Designing a nanobody against a cyanobacterial SH3 domain-containing protein

The nanobody covers a patch of strands and loops on its target, an SH3 domain-containing protein from Cyanophyceae. There, a leucine and two tryptophans offer nonpolar surface, while a short run of threonine and serine offers hydrogen bonds.

Target sequence: MPLRSSWLTKLGLVTLTIVSSFAIHSAVDAQARPWYRARCSFYGQNQPQASSIGCSVSQTSTRIVIEWDDGIVTTLELGWDGVWRSLPSQAGAQVNYYAASGEVAQVEIFSGPGQGLISINP

Starting nanobody: QVQLVESGGGLVQAGGSLRLSCAASGRNLNILLMGWFRQAPGKEREFVAVVYVETGYTDYAHSVKGRFTISRDNAKNTVYLQMNSLKPEDTAVYYCAVLVLGSGGKYHPYWGQGTQVTVSS

Co-folded model of the target and the binder:
Amino acid sequence: MPLRSSWLTKLGLVTLTIVSSFAIHSAVDAQARPWYRARCSFYGQNQPQASSIGCSVSQTSTRIVIEWDDGIVTTLELGWDGVWRSLPSQAGAQVNYYAASGEVAQVEIFSGPGQGLISINP
Amino acid sequence: QVQLVESGGGLVQAGGSLRLSCAASGRNLNILLMGWFRQAPGKEREFVAVVYVETGYTDYAHSVKGRFTISRDNAKNTVYLQMNSLKPEDTAVYYCAVLVLGSGGKYHPYWGQGTQVTVSS
Repeated sequence: MPLRSSWLTKLGLVTLTIVSSFAIHSAVDAQARPWYRARCSFYGQNQPQASSIGCSVSQTSTRIVIEWDDGIVTTLELGWDGVWRSLPSQAGAQVNYYAASGEVAQVEIFSGPGQGLISINP
Repeated sequence: QVQLVESGGGLVQAGGSLRLSCAASGRNLNILLMGWFRQAPGKEREFVAVVYVETGYTDYAHSVKGRFTISRDNAKNTVYLQMNSLKPEDTAVYYCAVLVLGSGGKYHPYWGQGTQVTVSS
């Protein structure tokens, strides 16, 4: 679960002429990731007490990345079937948002090593 | 209520190139993902490439990385797949796909009818 780009761990550097388009796409992706600071809490399996620490959150309509200040990274991506999944485990998840701001408020991960509830307070 | 029209398929010699295109049309389209899948005879449909519309980020199946390039026309809801260095194992029906955020916040996948790509040795 701590992988920042676990969905994309297969990325390699390719030096073919068409690779210039790949490099352009990579640069656009890096520049288009908005990050904001928050406090993040995790309620894990068999853990009645939440841990709250600082986190940095990047949010688009199809991808959520949470970099926890302890070094753990949570990555969620929206699949072609309309289901959010945590990566790399592919565990199903649900994302809820604050109505006023549209920022992510909660992420529930249904199975696997990251199973639990994440609350995000910007 | 989304129509997808694929074009650009055909017969090509190994080592050759083809460019597929897919135009999405419909009212009030909020497209989140545009991409390509393929299905060879006797095999399951497999992911080929995706572009994330909001960010422009792209991703590819391992088997096509470095040979295929997905791109999108910003002015139109049109996605392209440039396929270079084609191999006989790239022979398949190629399907355009989009994921749309509909009213009520629900996600709707749409699929094209497919275009045949045949790579001869």

All structures and binding changes here are computer predictions rather than laboratory measurements. Numbering runs sequentially along each chain, without an antibody scheme.

At the start, binder residues Leu33, Phe37, Val50, Ala97 and Leu99 surround target Trp80, which sits in a loop. Every substitution below is made in the binder, on the running best, initially the starting nanobody.

1. Q: What do Leu33Ile in CDR1 and Glu54Thr in CDR2 do together? A: They are predicted to impair binding greatly. Leu33 lies against target Thr62 and Trp80, while Glu54 touches target Thr60 and hydrogen-bonds to Ser61. The variant has no reliable pose. Side chains that branch near the backbone may fit poorly here, but neither substitution can be blamed alone.

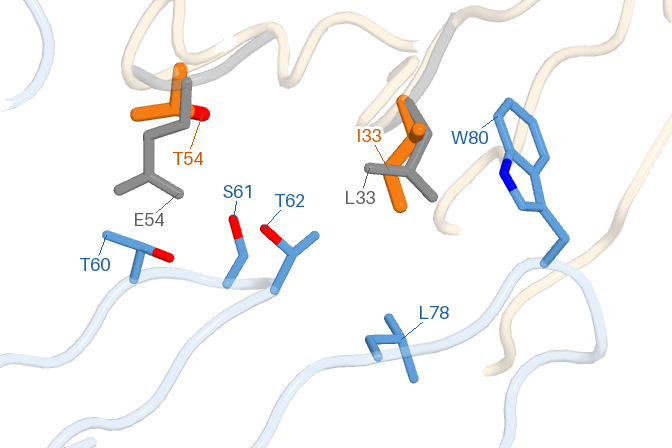
Leu33Ile and Glu54Thr, with old side chains gray, new ones orange, and target Thr60, Ser61, Thr62 and Trp80 blue. Here and below, any dashes link polar atoms that lie close in one sampled model; some don't hold up in repeat predictions, and the text doesn't count them.

2. Q: How do Tyr52Ser and Glu54Asp, both in CDR2, fare? A: The pair comes out behind in the prediction. Tyr52 rests on target Thr62 and hydrogen-bonds to target Glu77. Both replacements are shorter and may fall short of their partners, although the variant cannot be placed with confidence.

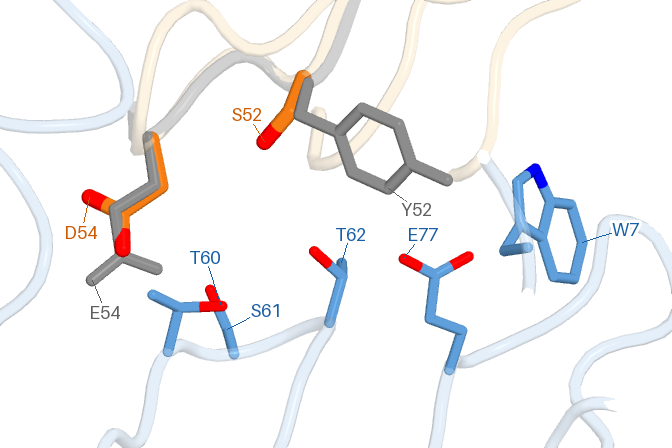
Tyr52Ser and Glu54Asp near target Thr60, Ser61, Thr62 and Glu77.

3. Q: What about Asp59Ile in CDR2? A: It is computed to be unfavorable. Asp59 has no consistent target partner, yet exchanging its charge for a nonpolar branch leaves the pose uncertain. The contacts do not explain this.

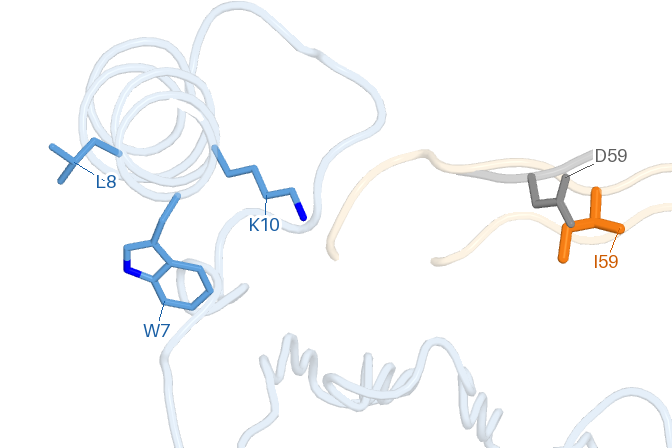
Asp59Ile with target Trp7, Leu8 and Lys10.

4. Q: What follows from Tyr107Trp in CDR3? A: Predicted binding suffers badly. Tyr107 fits against target Leu78 and Gly82 and hydrogen-bonds to Trp84, whereas the variant finds no dependable placement. Tryptophan is bulkier and lacks the hydroxyl, and either difference could matter.

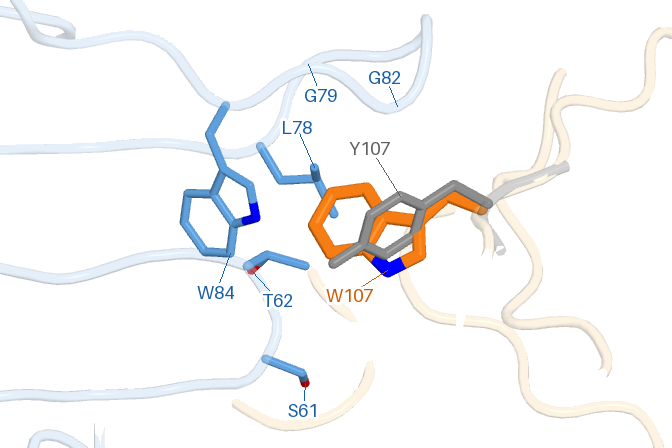
Tyr107Trp beside target Leu78, Gly82 and Trp84.

5. Q: How does Gly35Asn in CDR1 compare? A: It comes out about level in the prediction and is not kept. Both residues only graze target Trp80, but the pose shifts. Binder Tyr52 gains a hydrogen bond to the target's Leu78 backbone, Leu99 meets target Gly82, and Trp111 meets target Trp80. Meanwhile, binder Leu32 and Leu33 leave target Thr62, and Val50 leaves target Trp80. Gains and losses may cancel.

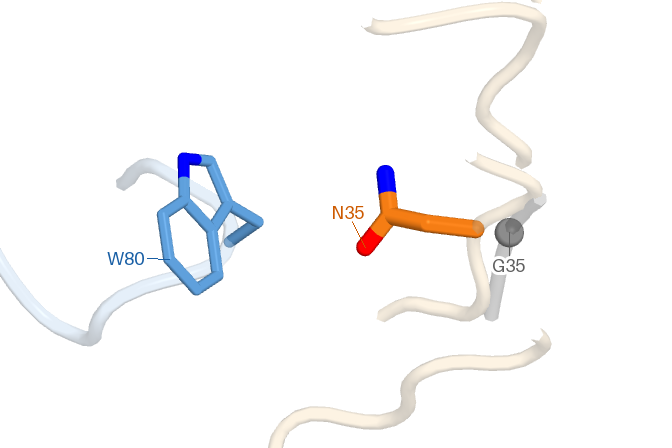
Gly35Asn beside target Trp80.

6. Q: What does Tyr52Phe do in CDR2? A: It is computed to be strongly unfavorable, with no trustworthy pose. Phenylalanine keeps the ring that meets target Thr62 but lacks the hydroxyl that can bond to target Glu77. This suggests that a ring alone is insufficient.

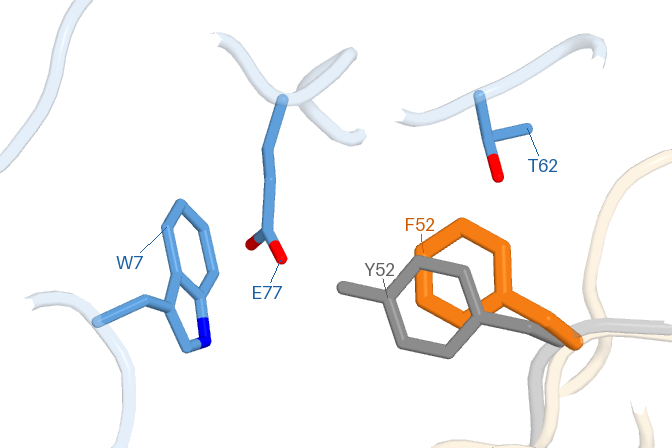
Tyr52Phe with target Trp7, Thr62 and Glu77.

7. Q: And Gly104Asp in CDR3? A: It is predicted to improve binding and joins the running best. Neither residue holds a lasting contact with the target, so the contacts offer no explanation. Aspartate might restrict the loop's flexibility or usefully alter its charge.

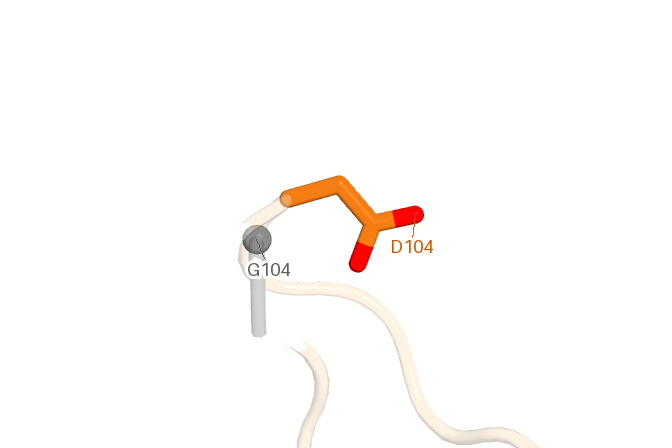
Gly104Asp, with no target residue near enough to draw.

8. Q: What happens with Asp59Tyr in CDR2 and Leu99Tyr in CDR3? A: The variant falls far behind in the prediction. Asp59 has no regular partner, but Leu99 nestles against target Leu78 and Trp80. With the tyrosines, no clear pose emerges. A larger, more polar ring may crowd that nonpolar spot, though position 59 could also contribute.

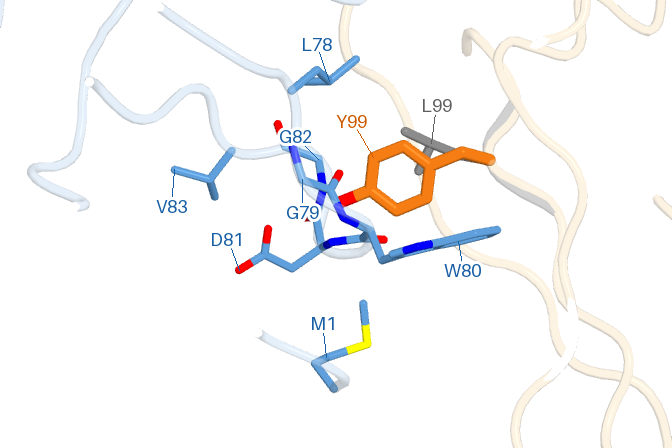
Leu99Tyr near target Leu78, Trp80 and Gly82.

9. Q: How do Tyr52Gln in CDR2 and Leu99Ile in CDR3 perform? A: Together they are predicted to impair binding severely, and the placement becomes unreliable. In the running best, Tyr52 still touches target Thr62, though its hydrogen bond to Glu77 is no longer evident. Glutamine removes the ring, while isoleucine reshapes the surface facing target Leu78 and Trp80. Either could spoil the fit.

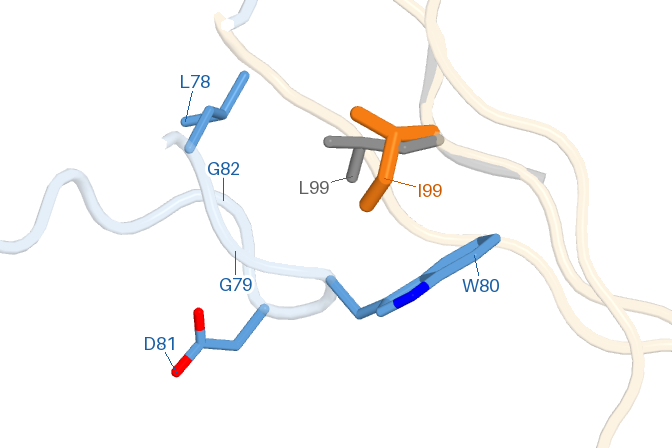
Leu99Ile near target Leu78, Gly79 and Trp80.

10. Q: What comes of Gly35Glu in CDR1 with Tyr107Phe in CDR3? A: The combination is computed to be highly unfavorable and yields no convincing pose. Glutamate adds bulk and charge where glycine brushes target Trp80. Phenylalanine lacks the hydroxyl suited to bonding with target Trp84. Their effects cannot be separated.

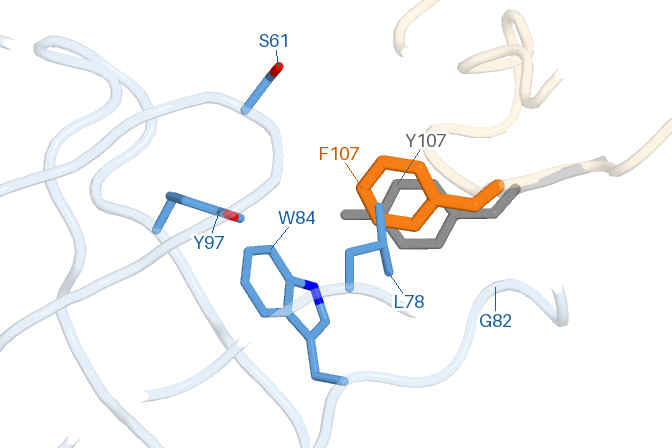
Tyr107Phe with target Ser61, Leu78, Gly82 and Trp84.

11. Q: What about Met34Trp in CDR1 with Tyr107Phe? A: This pair comes out far behind in the prediction, its pose unresolved. Met34 only skims target Trp80, and a bulky replacement might disturb the nanobody's own packing. Sharing Tyr107Phe with the previous variant casts suspicion on the missing hydroxyl, but that substitution is not tested alone.

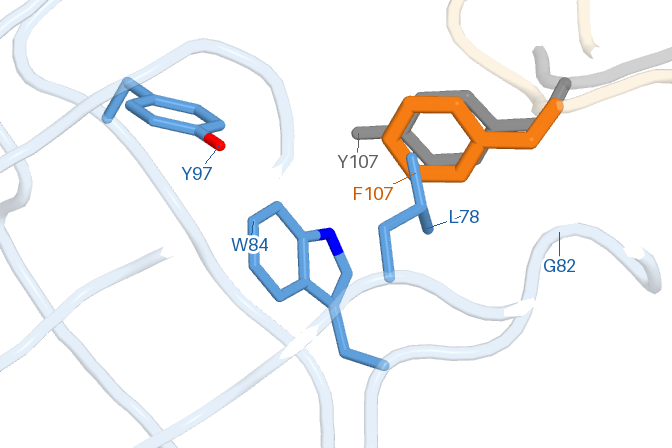
Tyr107Phe with target Leu78, Gly82, Trp84 and Tyr97.

12. Q: Where do Leu33Met in CDR1 and His108Tyr in CDR3 lead? A: They are computed to be favorable, and both enter the running best. Methionine lies against target Trp80 as leucine does, while position 108 has no stable target contact before or after. A flexible, unbranched chain may follow the tryptophan ring more closely, but the credit belongs to the pair.

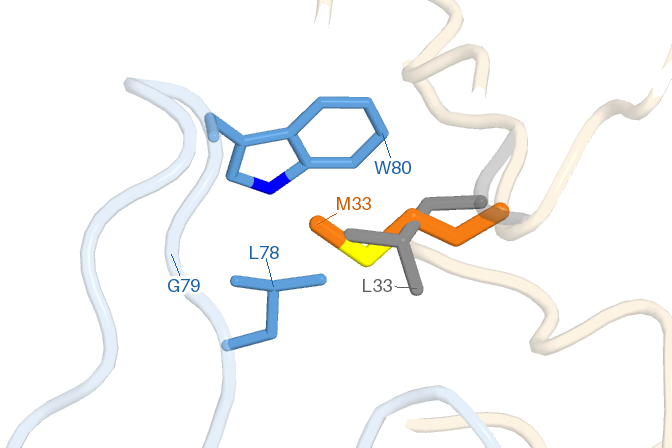
Leu33Met beside target Leu78, Gly79 and Trp80.

13. Q: What does Ser103Thr do in CDR3? A: Predicted binding is essentially unchanged, so the running best stays. Neither residue consistently reaches the target, and the added methyl group apparently finds no partner.

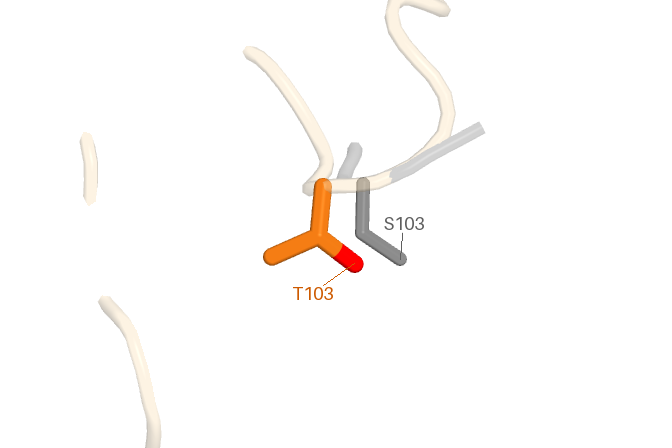
Ser103Thr, with no target residue close enough to show.

14. Q: And Ser103Thr with Pro109Leu, also in CDR3? A: The pair is computed to be roughly neutral and is not carried forward. Leucine presses against target Trp80, which proline merely brushes, and Thr103 remains unengaged. The closer packing may be offset by losing proline's rigidity.

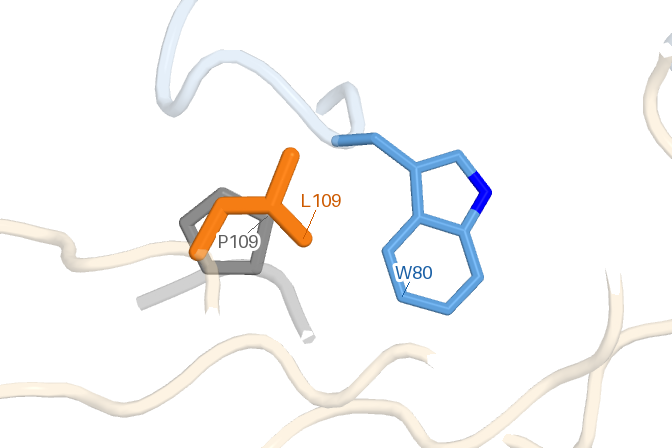
Pro109Leu beside target Trp80.

15. Q: How does Tyr57Gly in CDR2 fare with Ser103Thr? A: The variant comes out ahead in the prediction, and both substitutions are kept. Tyr57, which meets target Asp29 in the starting design, has no persistent contact by this stage. Gly57 lightly touches target Gln31, Thr103 finds no partner, and binder Leu32 loses contact with target Thr62. Since Ser103Thr alone is neutral, the gain probably depends on Tyr57Gly. The contacts hardly explain it, though removing the ring may let CDR2 settle.

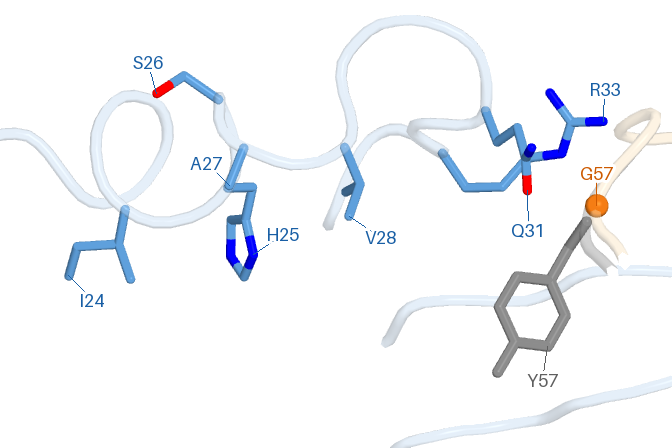
Tyr57Gly near target Val28, Gln31 and Arg33.

The overall best design carries Leu33Met, Tyr57Gly, Ser103Thr, Gly104Asp and His108Tyr. It comes out far ahead of the start in the prediction, with a confidently modelled interface.

Final nanobody: QVQLVESGGGLVQAGGSLRLSCAASGRNLNILMMGWFRQAPGKEREFVAVVYVETGGTDYAHSVKGRFTISRDNAKNTVYLQMNSLKPEDTAVYYCAVLVLGTDGKYYPYWGQGTQVTVSS

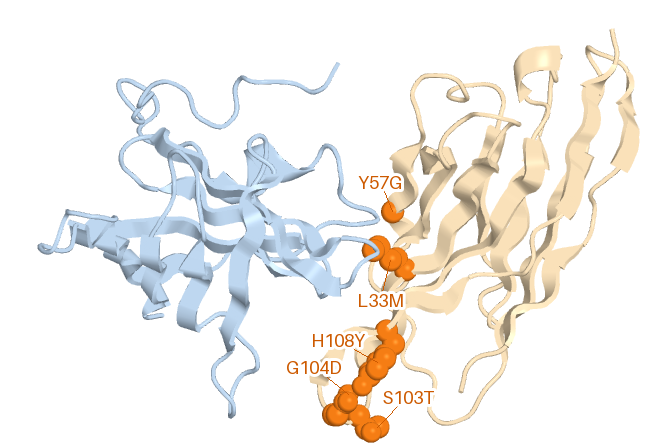
The final complex, with the target pale blue, the binder pale orange, and side chains that differ from the start as orange spheres.

The predictions favor a nonpolar cradle for target Trp80, built from binder Met33, Val50, Ala97, Leu99 and framework Phe37, with Leu99 also covering target Leu78. They favor tyrosine at 52, against target Thr62, and at 107, against target Leu78 and Gly82 with a hydrogen bond to Trp84. At 54 they favor a long acidic side chain: in the final model, glutamate touches target Thr60, hydrogen-bonds to Ser61 and forms a salt bridge with target Arg33.

The predictions argue against phenylalanine at 52, tryptophan at 107 and isoleucine at 59. Less certainly, because the substitutions come in pairs, they discourage shortening Glu54, reshaping Leu99 or removing the hydroxyl of Tyr107. What they favor for this target is keeping the cradle, both tyrosines and the glutamate in place while varying the loop positions around them.